Q: The target is the putative sulfur carrier protein NMB0681 from Neisseria meningitidis serogroup B: MNSETLDVTGLKCPLPILRAKKALAQMQQGDVLTVLATDGGAPGDFEAFCRQTGHVLLDASEQDGVFTLVVQHK

The starting antibody Fv is: VH: QVQLVQSGAEVKKPGASVKVSCKGSGYTFTDANMLWVRQAPGQRLEWIGEIDLPKDIIRYNQKFKGRVTLTVDISASTAYMELSSLRSEDTAVYYCARDETEEIPAAIWGQGTLVTVSS VL: DVVMTQSPLSLPVTPGEPASISCRSSQSLSDWDGITILNWYLQKPGQSPQLLIYGVSNRFSGVPDRFSGSGSGTDFTLKISRVEAEDVGVYYCMQDTYLPSTFGQGTKVEIK

Predicted complex (target, then binder):
């Protein structure tokens, strides 16, 4: 089980979710991707993406304008 | 035909507020982001912010945070930009613009609204 | 903020000759999966800006093929293969990869 961090702060939607999709495609079942984003549309994009694909959104939090989105590969 | 039509020119005193309207037609208003840009005389274009209508969120340029408010009236297919506490340096032509897609921002522009701030 | 720097700021041209405008960003606009949000606009005298090129190199609908765009990283170019009288105005580059969206200073193209 691998853990990786993807920093996409500053990027405008939809770029954060597109980069996360690419990163997850290189990962295995049960691996965890932690995504750092700042565009206010990112949490909604990740919620919809996980619902559609079956990946698990383990956490969605915000501190000081930075969203932390923790995705576990299905 | 996709079209953005803005309200007419305004003359304001320092300290006042201005509200510029932008009516969209020829497309489904809630399918595209609406953004606002201004151009002061002899200056570059400056992004003010945008309403992401599909996602129902608003993005502001921090330079204007606290002075600008972006709103929409969906039933009227009209977006509004209100700028408060006006100063002489806010004298500019204000444009609305619509994205074609998320990958083609600011594709279609309104005709512009001149706002003059003078005493 | 990403600063966009255009050169030249003034470009007198003879009709029928080529023209080239440079736009440089203060940080890389990263070319991943072929998505870089870098646009070019023309503002003709007395008009609002009109989109010419999106995504570095794609011509928008109705734009003549004498206009082309190229570049990557921090360095981007708009070329006009043969300038026509109707091409006069101010050309702007814009990035929308990073928030806030930012524009270059403009390049005024005029007939000499």
């Amino acid at each position: 089980m691998n853990s990786e961090t993807l920093d996409v702060t500053g990027l405008k939607c939809p770029l954060p979710i597109l980069r996360a999709k690419k990163a997850l495609a290189q990962m295995q079942q049960g691996d965890v991707l932690t995504v750092l984003a700042t565009d206010g549309g990112a949490p909604g994009d990740f919620e919809a993406f996980c619902r559609q694909t079956g990946h698990v959104l383990l956490d969605a939090s915000e501190q000081d304008g930075v969203f932390t989105l923790v995705v576990q590969h299905k | 035909q996709v079209q953005l039509v803005q309200s007419g020119a305004e003359v304001k005193k320092p300290g006042a507020s201005v509200k510029v309207s932008c009516k969209g037609s020829g497309y489904t208003f809630t399918d595209a982001n609406m953004l606002w840009v201004r151009q002061a005389p002899g200056q570059r274009l400056e992004w003010i912010g945008e309403i992401d209508l599909p996602k129902d969120i608003i993005r502001y340029n921090q330079k204007f945070k606290g002075r600008v408010t972006l709103t929409v009236d969906i039933s009227a297919s009209t977006a509004y930009m209100e700028l408060s506490s006006l100063r002489s340096e806010d004298t500019a032509v204000y444009y609305c613009a619509r994205d074609e897609t998320e990958e083609i921002p600011a594709a279609i522009w309104g005709q512009g609204t001149l706002v003059t701030v003078s005493s | 903020d990403v600063v966009m720097t255009q050169s030249p700021l003034s470009l007198p041209v003879t009709p029928g000759e080529p023209a080239s405008i440079s736009c440089r960003s203060s940080q890389s606009l990263s070319d991943w999966d072929g998505i870089t949000i870098l646009n070019w606009y023309l503002q003709k005298p007395g008009q609002s800006p009109q989109l010419l090129i999106y995504g570095v190199s794609n011509r928008f609908s109705g734009v003549p093929d004498r206009f082309s765009g190229s570049g990557s990283g921090t360095d981007f170019t708009l070329k006009i293969s043969r300038v026509e009288a109707e091409d006069v105005g101010v050309y702007y580059c814009m990035q929308d990869t990073y928030l806030p969206s930012t524009f270059g200073q403009g390049t005024k193209v005029e007939i000499k």

Where do they meet?

A: All structures and binding outcomes here are computed, not measured. Numbering is sequential along each chain; H: and L: mark the heavy and light chains, and target residues have no prefix.

The site centers on target loop residue Lys12, which forms salt bridges with H:Glu50 and L:Asp96. Target Asp39 pairs with H:Arg59, and Asp45 with H:Lys55. Alongside, Leu11, Pro14 and the helical Leu15 offer nonpolar surface.

Q: What does L:W32F + L:Y98W do?

A: L:Trp32 in CDR-L1 grazes Arg19, and L:Tyr98 in CDR-L3 rests against Gly10 and Leu11. The variant is superior by the score and becomes the current lead. L:Trp98 keeps both contacts, while L:Phe32 meets Leu11, Leu15 and Arg19. The smaller ring may fit that patch better, though both edits could contribute.

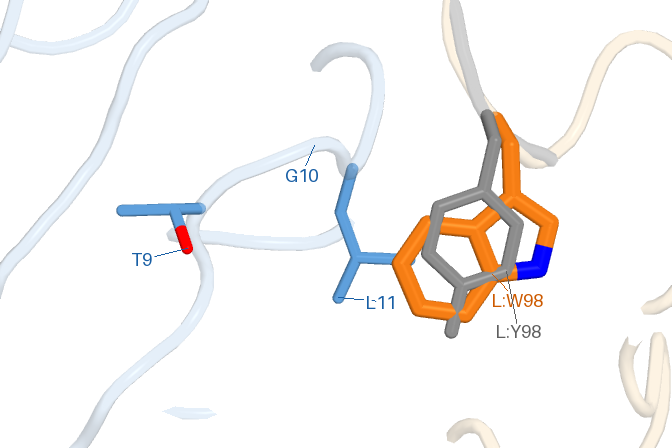
L:Y98W beside target Thr9, Gly10 and Leu11, with the old side chain gray, the new one orange and target residues blue. Only one of the repeated predictions is pictured each time, with dashes for its possible hydrogen bonds; a bond that most other predictions lack is treated as absent in the text.

Q: And H:E102I + H:E103L?

A: In CDR-H3, H:Glu102 only brushes Pro14, and H:Glu103 has no lasting contact. The result is about level, so the current lead stays. H:Ile102 settles against Pro14 and H:Leu103 skims it, but L:Ile35 loses Leu15, perhaps offsetting the gain.

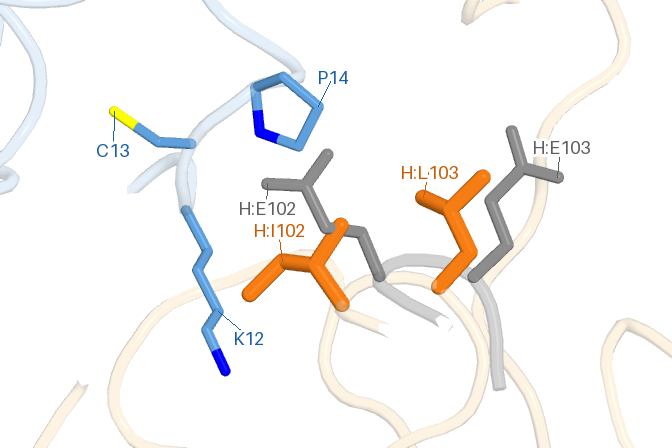
H:E102I + H:E103L near target Lys12, Cys13 and Pro14.

Q: How about L:T36I + L:W98Y?

A: L:Thr36 makes no steady contact, while L:Trp98 lies against Gly10 and Leu11. By the model, this variant is less likely to bind. L:Ile36 adds no contact, L:Tyr98 keeps the same partners, and H:Ile57 loses Gly40. Tryptophan's broader ring may cover the loop better, but neither edit is isolated.

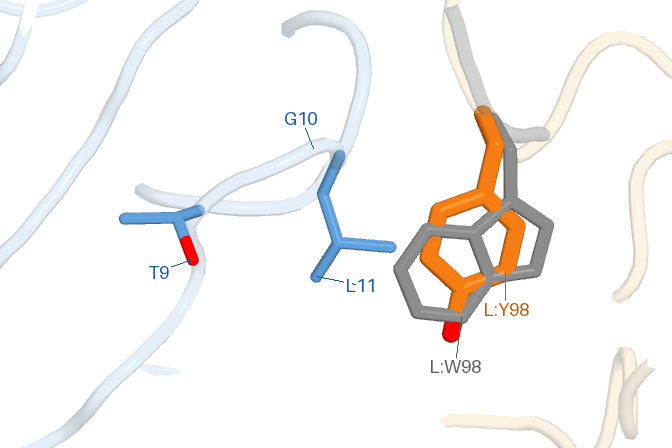
L:W98Y beside target Thr9, Gly10 and Leu11.

Q: What happens with L:F32V + L:L99D?

A: L:Phe32 touches Leu11, Leu15 and Arg19; L:Leu99 in CDR-L3 sits against Lys12 and Asp39, with a backbone hydrogen bond to Gly10. The pair is far inferior by the score. L:Val32 reaches only Arg19, and L:Asp99 loses Asp39. Valine is probably too short for the leucines, and the new carboxylate may repel Asp39.

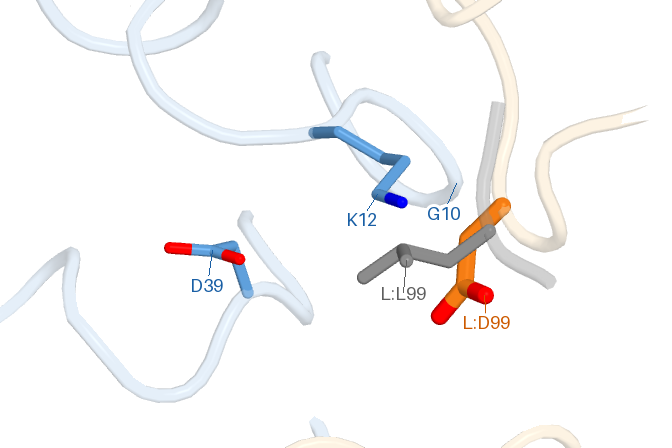
L:L99D with target Gly10, Lys12 and Asp39.

Q: What of L:D33E + L:T97D?

A: L:Asp33 brushes Leu18, Arg19 and Lys22; L:Thr97 touches Leu15 and hydrogen-bonds to Lys12, backbone to backbone. Predicted binding is essentially unchanged, and neither edit is kept. L:Glu33 forms a salt bridge with Lys21, L:Asp97 keeps both contacts, and L:Ile35 loses Leu15. A backbone bond needs no particular side chain, which may explain the tolerance at L:97.

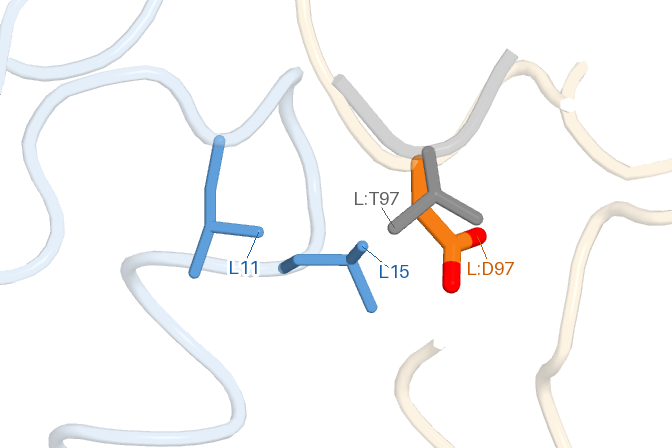
L:T97D near target Leu11 and Leu15.

Q: How does H:E50Y + H:R59V fare?

A: Both positions lie in CDR-H2. H:Glu50 pairs with Lys12, while H:Arg59 bridges to Asp39 and lies against Lys12 despite their shared positive charge. The model finds this variant far less likely to bind. It cannot place the antibody reliably, so the new contacts are unknown. Removing the charged partners of two salt bridges at once is a plausible cause.

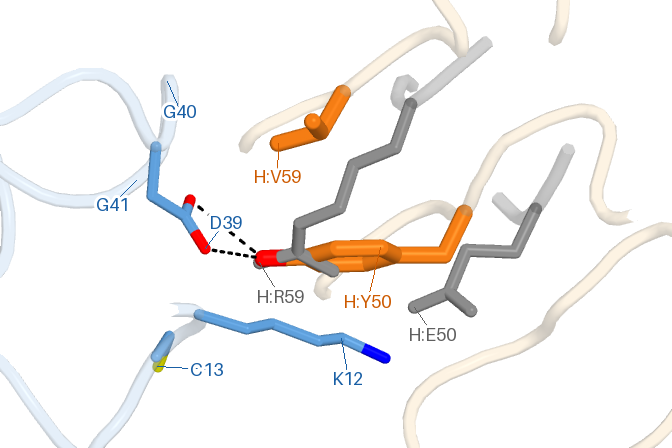
H:E50Y + H:R59V with target Lys12, Cys13, Asp39, Gly40 and Gly41.

Q: And H:I57V + H:E102P?

A: H:Ile57 in CDR-H2 rests on Gly40, and H:Glu102 grazes Pro14. This roughly ties with the current lead, which stays. H:Val57 touches Gly40 and Gly41, while H:Pro102 has no stable contact. Glycines leave their backbone open to close approach, so the shorter valine seems sufficient.

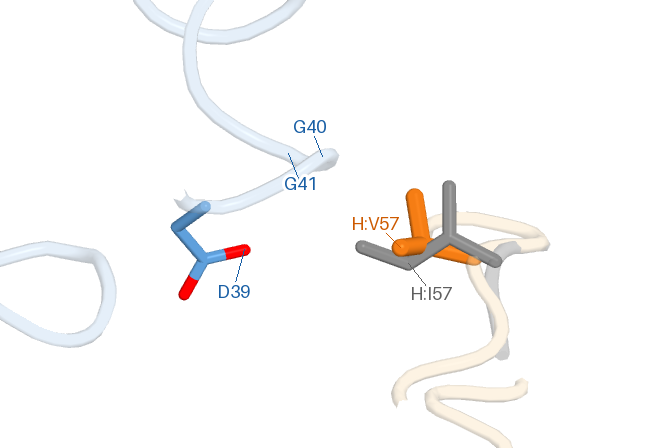
H:I57V beside target Asp39, Gly40 and Gly41.

Q: What comes of H:R59N + L:D96Q?

A: H:Arg59 forms the salt bridge to Asp39, and L:Asp96 in CDR-L3 presses against Lys12 and pairs with its charge. By the score, the variant is far inferior. Its modelled position is too uncertain to read contacts from. Asparagine and glutamine can hydrogen-bond but carry no charge, so they probably cannot replace those ion pairs. Either edit, or both, could be responsible.

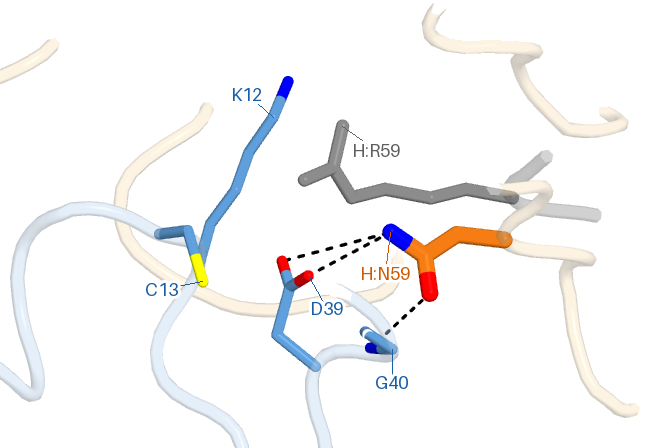
H:R59N near target Lys12, Cys13, Asp39 and Gly40.

Q: How about H:I57V + H:E103L?

A: H:Ile57 lies on Gly40, and H:Glu103 has no regular partner on the target. This variant is more likely to bind, by the model, and becomes the current lead. H:Val57 retains Gly40, H:Leu103 and H:Glu102 both settle against Pro14, and H:Lys55 fits more closely against Asp45. Leucine plausibly suits proline's nonpolar ring. Each edit has also appeared in a variant that only tied, so the benefit seems to depend on the combination.

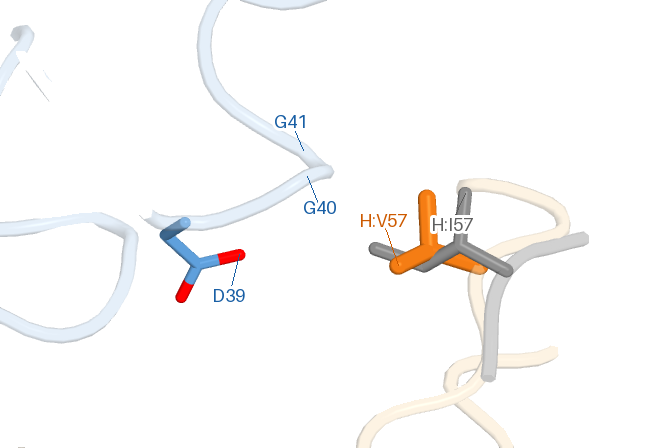
H:I57V with target Asp39, Gly40 and Gly41.

Q: What does H:R59Y + H:L103V do?

A: H:Arg59 contacts Lys12 and Asp39, and H:Leu103 covers Pro14. The score puts this variant far below the current lead. No dependable binding arrangement emerges, as with both earlier variants that replace H:Arg59. That pattern suggests its salt bridge matters, although a second edit is present each time, and here valine may also fall short of Pro14.

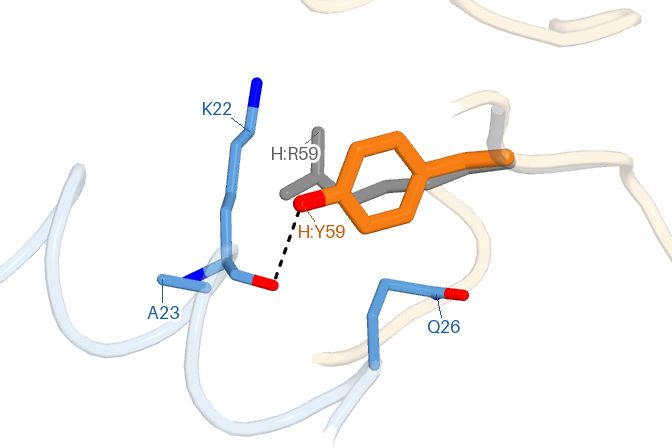
H:R59Y, with the old binder laid onto the new pose, near target Lys22, Ala23 and Gln26.

Q: And H:E102P + L:V56A?

A: H:Glu102 now rests on Pro14, while L:Val56 in CDR-L2 has no lasting contact. The variant is about as likely to bind, by the model, and is not carried forward. H:Pro102 only skims Pro14, and L:Ala56 adds nothing. Elsewhere L:Phe32 gains contact with Leu15 as H:Lys55 loosens against Asp45. Glutamate at H:102 appears to contribute little.

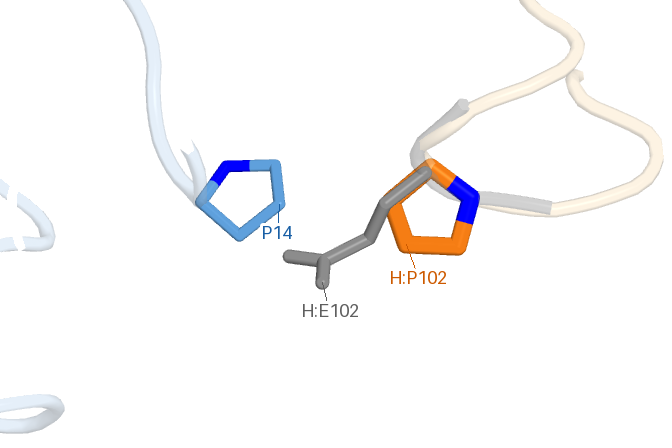
H:E102P beside target Pro14.

Q: What happens with L:I35L + L:S101T?

A: L:Ile35 in CDR-L1 lies against Leu15, and L:Ser101 in CDR-L3 grazes Lys12. The score hardly moves, leaving the current lead in place. Both new residues keep those contacts, as might be expected of such similar side chains. Arg19 gains a salt bridge with L:Asp33 but loses L:Phe32, changes that may cancel.

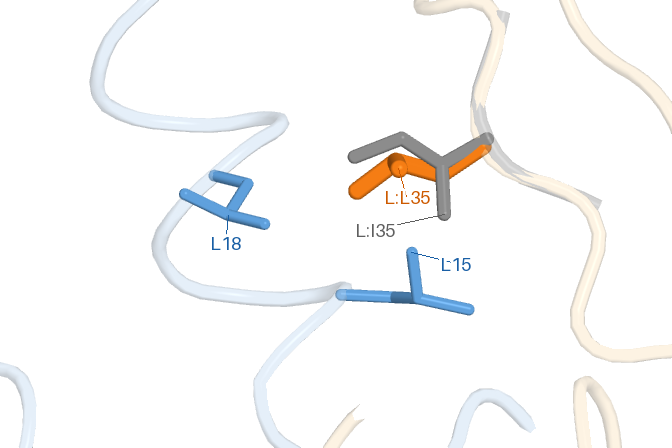
L:I35L near target Leu15 and Leu18.

Q: What of H:E102M + L:L99Q?

A: H:Glu102 touches Pro14; L:Leu99 sits against Lys12 and Asp39 and bonds to the Gly10 backbone. The result is far inferior by the score. H:Met102 keeps Pro14, and L:Gln99 holds Gly10 and Lys12 while hydrogen-bonding to Asp39. However, H:Arg59 no longer lies snugly against Lys12 or Asp39. Since H:102 tolerates other replacements, the likelier cause is glutamine disturbing this charged cluster.

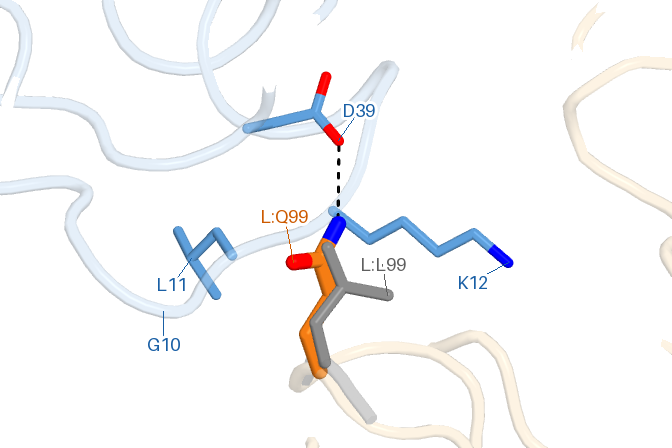
L:L99Q with target Gly10, Leu11, Lys12 and Asp39.

Q: How does H:E102I + L:T97A fare?

A: H:Glu102 lies on Pro14, and L:Thr97 touches Leu15 while bonding to the Lys12 backbone. The variant is slightly superior by the score and becomes the current lead. H:Ile102 keeps Pro14, and L:Ala97 keeps the backbone bond but gives up Leu15. That leucine also loses L:Ile35 and gains L:Phe32. Isoleucine may match the proline ring better, or alanine may leave room for repacking; the small gain cannot be assigned to either.

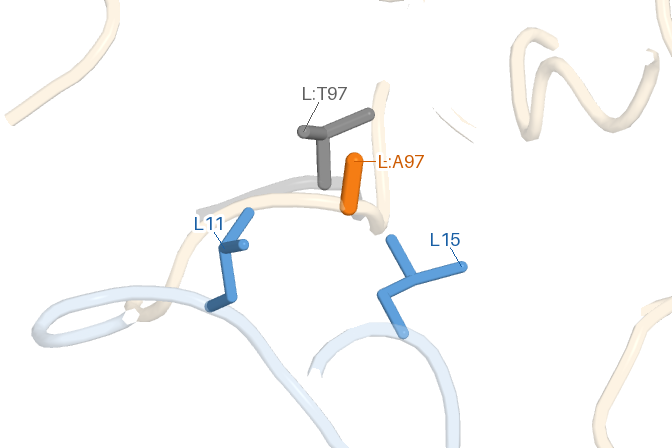
L:T97A near target Leu11 and Leu15.

Q: And H:A32H + L:L99Y?

A: H:Ala32 in CDR-H1 has no stable contact, and L:Leu99 still meets Gly10, Lys12 and Asp39. The model rates this variant less likely to bind. H:His32 finds no partner. L:Tyr99 keeps the leucine's contacts, adds Leu11 and hydrogen-bonds to Asp39, yet H:Arg59 again loses its close fit with Lys12 and Asp39. The bulky, polar-tipped ring may crowd the arginine, costing more than the new bond returns.

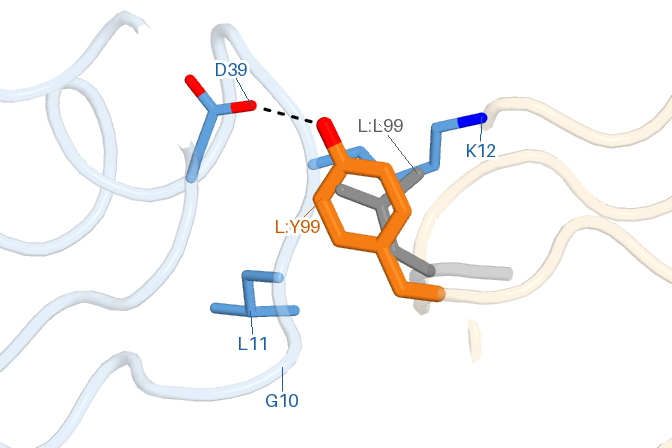
L:L99Y beside target Gly10, Leu11, Lys12 and Asp39.

Q: Which design ranks highest overall?

A: The current lead, carrying H:I57V + H:E102I + H:E103L + L:W32F + L:T97A + L:Y98W. It is far superior to the start by the score, and its interface is predicted with confidence. Its sequence is: VH: QVQLVQSGAEVKKPGASVKVSCKGSGYTFTDANMLWVRQAPGQRLEWIGEIDLPKDVIRYNQKFKGRVTLTVDISASTAYMELSSLRSEDTAVYYCARDETILIPAAIWGQGTLVTVSS VL: DVVMTQSPLSLPVTPGEPASISCRSSQSLSDFDGITILNWYLQKPGQSPQLLIYGVSNRFSGVPDRFSGSGSGTDFTLKISRVEAEDVGVYYCMQDAWLPSTFGQGTKVEIK

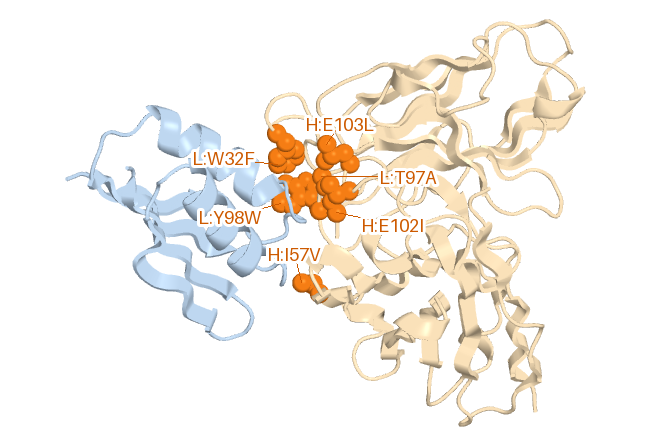
The whole final complex, target pale blue and binder pale orange, with side chains that differ from the start as orange spheres.

Q: What does this target want from a binder?

A: The predictions favor matched charges at the center: acidic H:Glu50 and L:Asp96 for Lys12, and basic H:Arg59 for Asp39. H:Lys55 pairs with Asp45, though no variant tests it. CDR-L3 adds backbone hydrogen bonds from L:97 to Lys12 and from L:99 to Gly10, with alanine sufficient at the first and leucine preferred at the second.

Around that center they favor nonpolar side chains: phenylalanine at L:32 against Leu11, Leu15 and Arg19, tryptophan at L:98 over Gly10 and Leu11, valine at H:57 on Gly40, and isoleucine and leucine at H:102 and H:103 near Pro14. These preferences come from paired edits, so individual shares are uncertain.

The predictions disfavor variants that neutralize the central salt bridges, shrink L:32 to valine, or put aspartate, glutamine or tyrosine at L:99, even when a new hydrogen bond results.